A tyrosine, its broad ring carried on a helix, was the most distinctive residue of the binding site on this HTH luxR-type domain-containing protein from Streptomyces. The binder was a nanobody, numbered sequentially along its chain rather than by an antibody scheme. Every structure and binding outcome here was predicted, and nothing was measured.

Target: MGGCSPEAELTAREYQVLNHLGAGLTQRQVARRLEISPHTVDTYVKRIRKKIGPGNKAHLAQATFLQLL

Starting nanobody: QVQLQESGGGLVQAGGSLRLSCAASGSTSSIVATGWYRQAPGKEREFVAGILRGGKTAYADSVKGRFTISRDNDTVYLQMNSLKPEDTAVYYCAALVIRRGRTIRVYDYWGQGTQVTVSS

Predicted starting complex, target first:
Amino acid sequence: MGGCSPEAELTAREYQVLNHLGAGLTQRQVARRLEISPHTVDTYVKRIRKKIGPGNKAHLAQATFLQLL
Amino acid sequence: QVQLQESGGGLVQAGGSLRLSCAASGSTSSIVATGWYRQAPGKEREFVAGILRGGKTAYADSVKGRFTISRDNDTVYLQMNSLKPEDTAVYYCAALVIRRGRTIRVYDYWGQGTQVTVSS
Repeated sequence: MGGCSPEAELTAREYQVLNHLGAGLTQRQVARRLEISPHTVDTYVKRIRKKIGPGNKAHLAQATFLQLL
Repeated sequence: QVQLQESGGGLVQAGGSLRLSCAASGSTSSIVATGWYRQAPGKEREFVAGILRGGKTAYADSVKGRFTISRDNDTVYLQMNSLKPEDTAVYYCAALVIRRGRTIRVYDYWGQGTQVTVSS
């Protein structure tokens, strides 16, 4: 049946990064917007991937959408 | 809090076309990405195509050049051209949603599916 459950929990910074990337900003644009280095943005993306990436089969939509980043 | 309704499935001859629709309702501003998945009998559900809120798209290798995903407001479409019998499956719309409250959580929402049957 339809429904949902919590799949992963993000920190506030992880949310900001994911939200901006989902809105179409590049990693460099996210870095500029958040006033952090592009390397730091990449580190956040890696953390997000671990939380919602392919290692969790119940989260197919999440794992697939990370390929778009 | 997000509901997804698929439509547009049906029976079509090989080489034909179908256009699937996924209408989202509820807290749709929380959707970060929407995608199409499919499941044929005896197989695992697999990714077909996805679109981010900002418009970036991705496709499975098996459908590139034949399928196009697009979005108009809260409705996401999958234009399916040059259909093959192996495209026969139940097609599901799914949305990645972020909710903010005491914690920040990421959710998958799924529609109920629409059958696509491609006859030879």

Initially, the nanobody's CDR3 lay against that tyrosine, Y15, and paired backbones with the target strand from A8 to L10. CDR2 met target N19 and G22, while CDR1 and the framework covered target T64 and F65. Each variant was compared with the parent sequence, the best design up to that point.

With R to K at position 53 and G to M at position 54, both in CDR2, predicted affinity fell. R53 had hydrogen-bonded to target N19, and both residues had made backbone hydrogen bonds with target G22. K53 kept no steady contact, and M54 only rested against target G22 and A23, apparently a poor exchange.

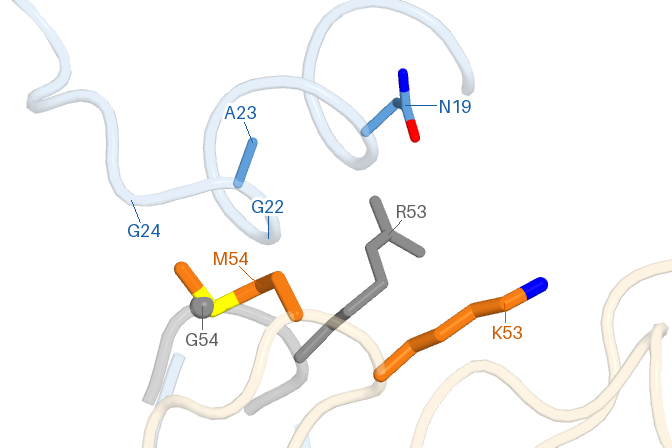
R to K at position 53 and G to M at position 54 near target N19 and G22, with old side chains gray, new ones orange and target residues blue. Throughout, dashed lines are the polar contacts of just the one model drawn; only those that persist from model to model count as bonds in the text.

K to R at position 56 in CDR2, with I to V at position 98 in CDR3, left predicted affinity about level. Either basic side chain only grazed the target. The shorter V98 lost target L18 but kept Y15, which seemed sufficient.

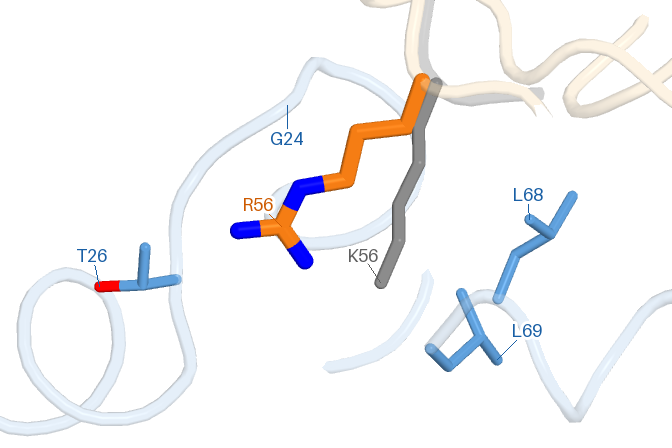
K to R at position 56 beside target G24, T26 and L68.

Y to F at position 107 in CDR3 was predicted to diminish binding sharply. Y107 had leaned on target C4, and without its hydroxyl the model found no reliable binding arrangement. That contact did not explain so large an effect.

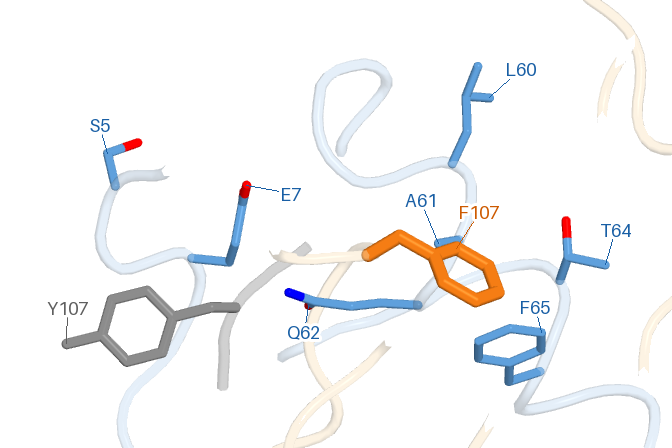
Y to F at position 107, overlaid on the parent's pose near target S5, E7 and Q62.

R to F at position 100 in CDR3 made little difference to the prediction. Both side chains lay against target Y15, suggesting that this contact needed no positive charge.

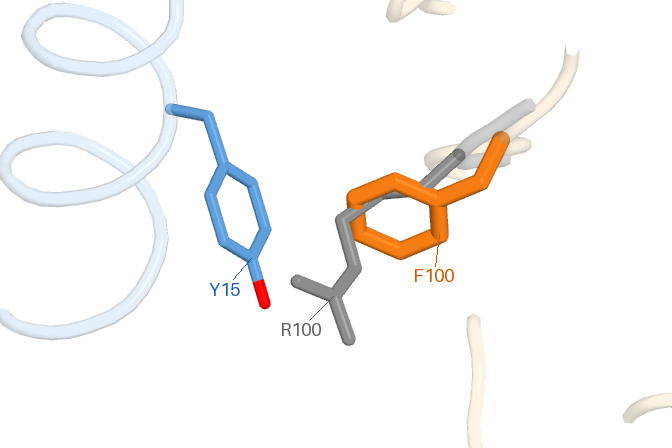
R to F at position 100 beside target Y15.

A variant with G to S at position 54 and R to I at position 100 came out behind in the prediction. I100 still met target Y15. S54 touched target A23 but lost the backbone bond to G22, and the nanobody's R53 lost its bond to the target N19 backbone. Glycine can adopt backbone angles that other residues resist, which these bonds may have required.

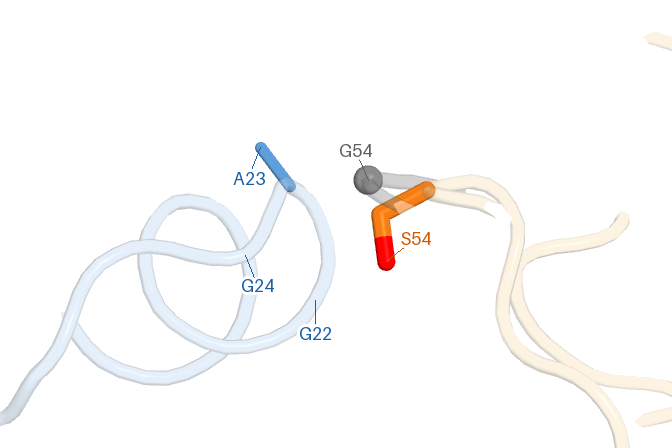
G to S at position 54 beside target G22, A23 and G24.

I to R at position 98 was predicted to destabilize the complex severely. Isoleucine had fitted against target Y15 and L18, whereas the arginine variant had no dependable pose. A long, charged side chain probably suited this hydrophobic patch poorly.

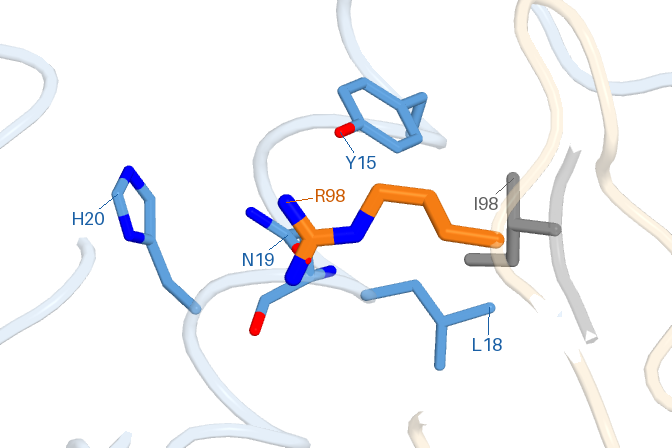
I to R at position 98, overlaid on the parent's pose near target Y15, L18 and N19.

When G to S at position 54 was combined with Y to F at position 107, predicted affinity fell steeply. The model could not place the nanobody with confidence, leaving no clear replacement for the contacts with target G22 and C4. The mutation at 107 had done as much alone.

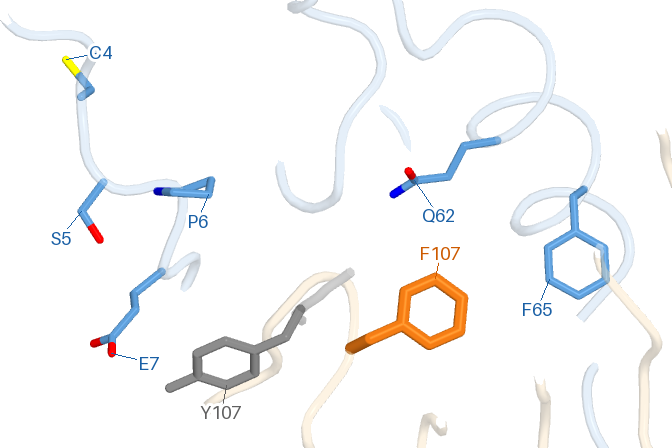
Y to F at position 107 near target C4, S5 and E7.

G to R at position 50 and K to P at position 56, both in CDR2, were predicted to boost binding. The old residues had hardly reached the target, but R50 lay against target T64 and L68, and P56 against G24. Proline may also have stiffened the loop, though neither mutation was tested alone. Both entered the parent sequence.

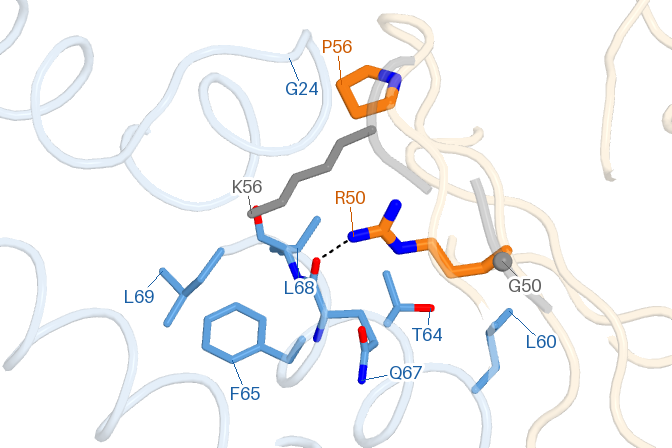
G to R at position 50 and K to P at position 56 near target G24, T64 and L68.

G to W at position 54, with D to W at position 108 in CDR3, came out far behind in the prediction. In the parent, these residues had made backbone hydrogen bonds with target G22 and S5, respectively. No trustworthy pose emerged, and either bulky ring could have crowded out such a close approach.

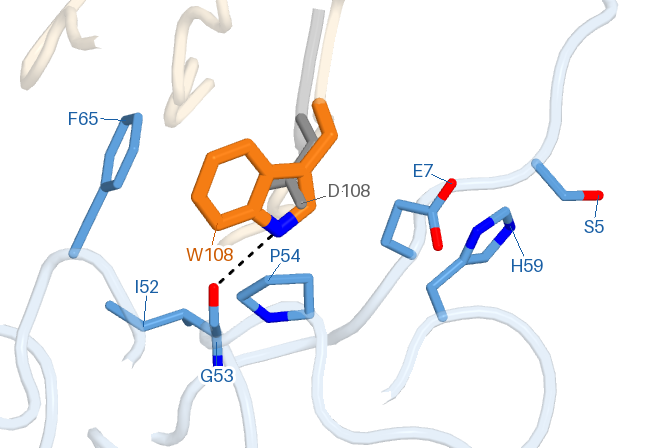
D to W at position 108 near target S5, I52 and H59.

R to M at position 105 and V to F at position 106, in CDR3, lowered predicted affinity greatly. R105 had formed salt bridges with target E7 and E9, and V106 had bonded to the target A8 backbone. Now M105 touched target C4, while F106 reached L18, I52 and Q62. The backbone bond between nanobody D108 and target S5 also vanished, suggesting that the strand pairing had come apart.

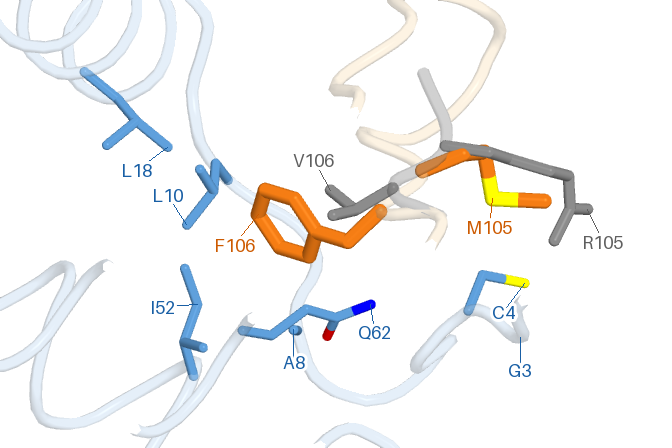
R to M at position 105 and V to F at position 106 near target C4, L18 and I52, with the old binder overlaid on the new pose.

With R to L at position 105 and V to L at position 106, predicted affinity held roughly steady. The salt bridges again disappeared, but L106 made backbone bonds with target E7 and A8 and nestled against L10 and I52. Strand pairing therefore seemed to matter more than the charge at 105.

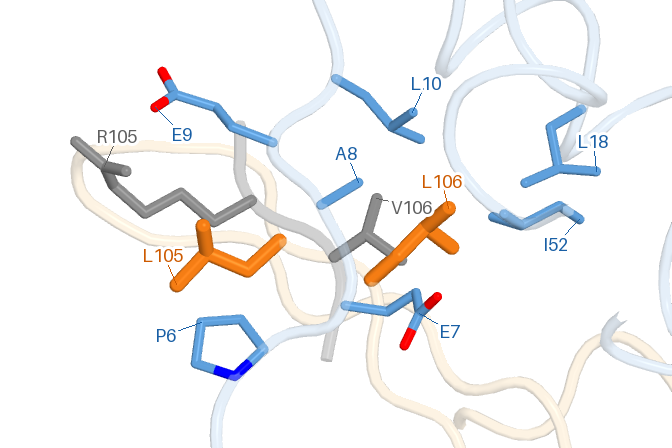
R to L at position 105 and V to L at position 106 along target E7 to L10.

L to V at position 52 in CDR2 and Y to W at position 107 were together predicted to diminish binding drastically. L52 had only brushed target L21 and G22, while Y107 had touched target C4 and hydrogen-bonded to E7. Without a convincing pose for the variant, the cause remained unclear.

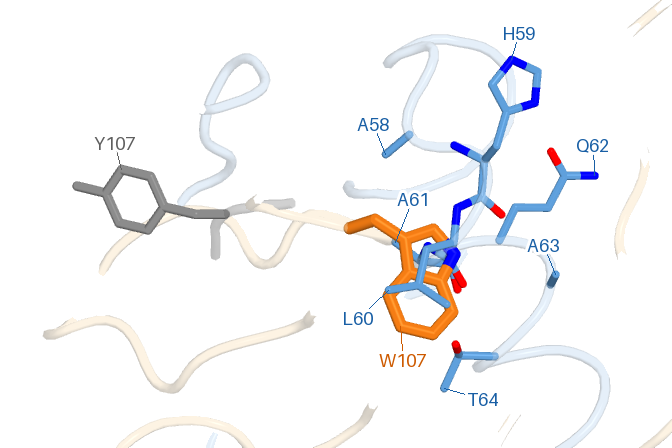
Y to W at position 107, overlaid on the parent's pose near target A58 to T64.

R to G at position 50, a reversion, and D to T at position 108 came out ahead in the prediction. G50 gave up most of the contact with target T64 and L68, so arginine was evidently dispensable here. T108 kept the backbone pairing with target S5, and nanobody V106 gained contact with target A8. Removing a negative charge near target E7 may have helped, though the mutations were not separated. Both were carried forward.

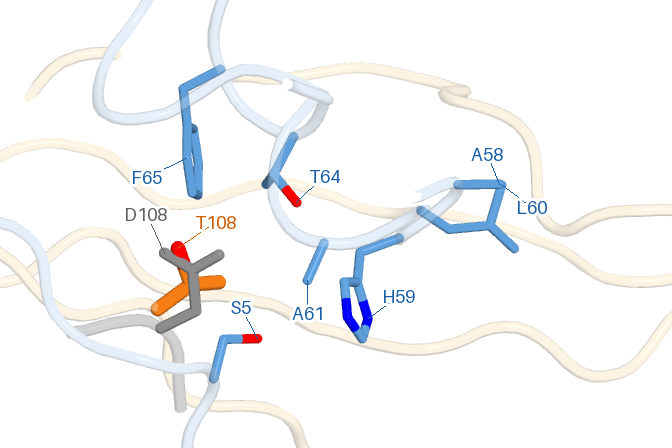
D to T at position 108 near target S5, A61 and F65.

G to R at position 35 in CDR1 and A to D at position 95 in CDR3 were predicted to destabilize the complex. Both small residues had sat at the edge of target F65. R35 merely skimmed target L69, D95 found no stable partner, and the pose shifted, separating nanobody A33 from F65. Charges were probably unwelcome beside that ring.

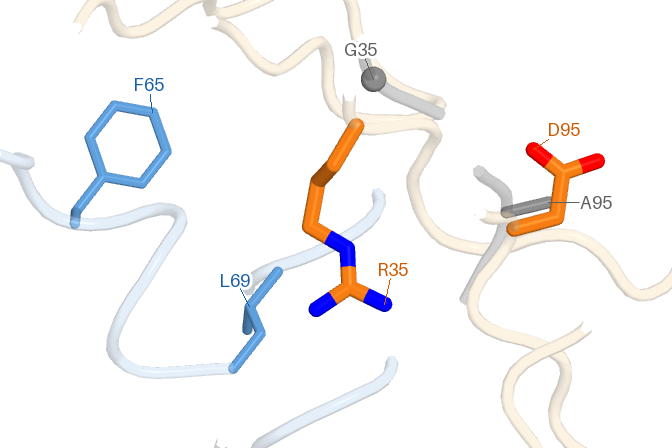
G to R at position 35 and A to D at position 95 near target F65 and L69.

After Y to A at position 107, predicted affinity rose. Alanine still touched target E7 but lost the hydrogen bond to it and the contact with C4. Meanwhile, the nanobody's R99 gained a salt bridge with target E7, L96 reached target I52, and R105 packed against target E9. The small side chain may have let CDR3 settle in a way that phenylalanine, in an earlier parent, had not. A107 joined the parent sequence.

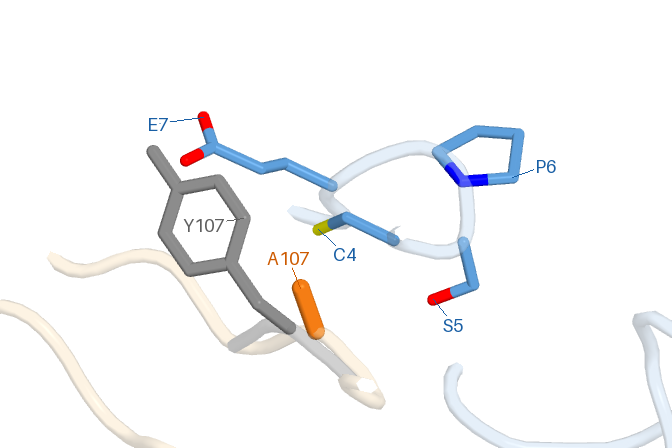
Y to A at position 107 beside target C4 to E7.

R to F at position 100, paired with T to D at position 103 in CDR3, sent predicted affinity far down. The old residues had rested on target Y15 and E9, respectively, and the variant gave no credible pose. Since F100 had been tolerated earlier, repulsion between D103 and target E9 was the likelier cause.

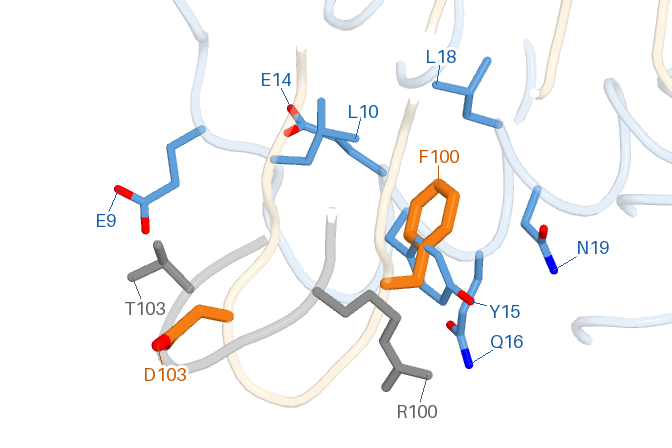
R to F at position 100 and T to D at position 103, overlaid on the parent's pose near target E9 and Y15.

G to T at position 54 finished far behind in the prediction. Threonine did hydrogen-bond to the target G22 backbone, but the backbone-to-backbone pairing was gone, the pose moved, and nanobody R53 lost its bonds to target N19. This lone mutation supported the inference that the loop needed glycine.

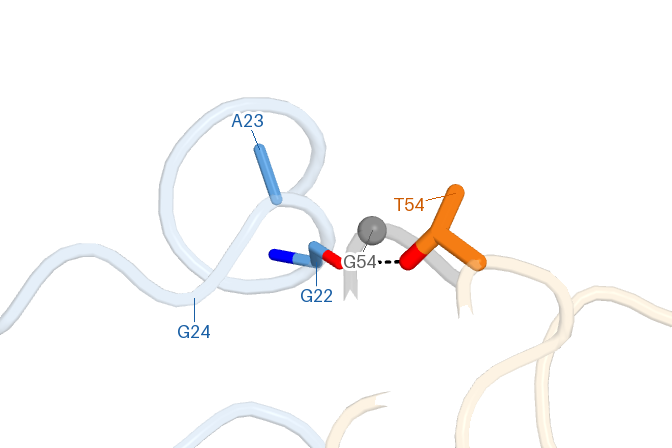
G to T at position 54 beside target G22, A23 and G24.

R to K at position 99 in CDR3 left predicted binding essentially unchanged. Lysine preserved the salt bridge with target E7, so either positive side chain appeared to serve.

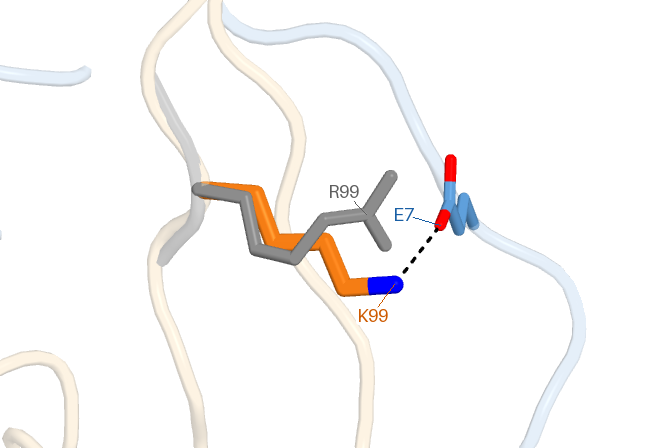
R to K at position 99 beside target E7.

L to G at position 52 and I to K at position 98 were predicted to weaken the complex markedly. G52 scarcely reached target G22 and L68, which leucine had covered, and K98 kept target Y15 but lost L18. The nanobody's R53 also lost its bond to the target N19 backbone. Both mutations removed hydrophobic packing, so either could have been responsible.

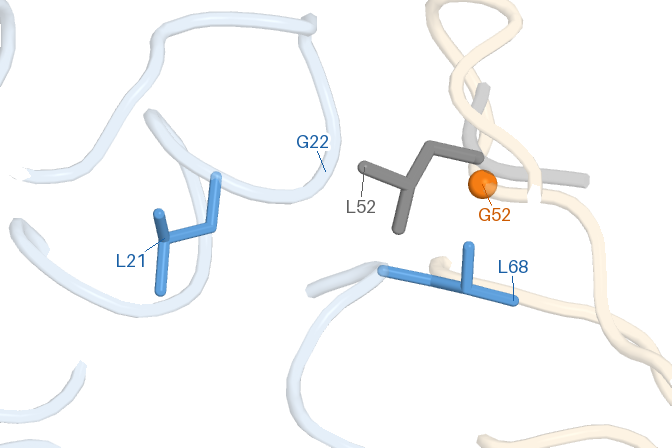
L to G at position 52 near target L21, G22 and L68.

The best design carried K to P at position 56, Y to A at position 107 and D to T at position 108. It came out far ahead of the start in the prediction, with a confidently modelled interface.

Final nanobody: QVQLQESGGGLVQAGGSLRLSCAASGSTSSIVATGWYRQAPGKEREFVAGILRGGPTAYADSVKGRFTISRDNDTVYLQMNSLKPEDTAVYYCAALVIRRGRTIRVATYWGQGTQVTVSS

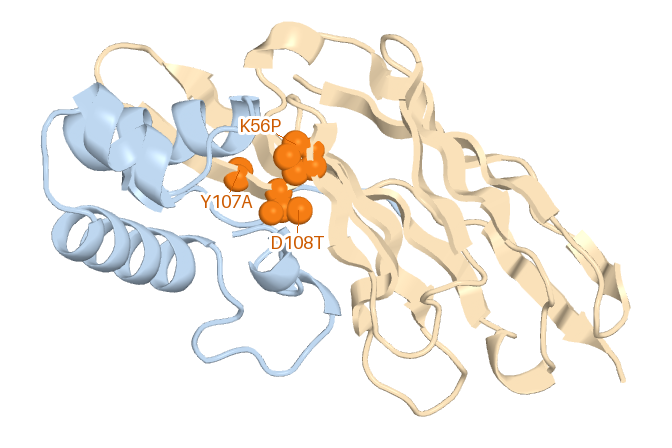
The final complex, with the target pale blue, the nanobody pale orange and side chains differing from the start as orange spheres.

Overall, the predictions favored a binder whose CDR3 backbone paired with target S5, A8 and L10, and whose R53 and G54 held target N19 and G22. They favored aliphatic side chains at binder position 98 against target Y15, at 106 against target L10 and I52, and probably at 52 against target L68. Alanine suited binder position 107, and either arginine or lysine at 99 complemented target E7. Proline at 56 and threonine at 108 belonged to improved variants, though neither was isolated. The predictions argued against replacing G54 or putting a charge at 98. Less certainly, they disfavored charges beside target F65, an acid facing target E9, and phenylalanine or tryptophan at binder positions 106 to 108.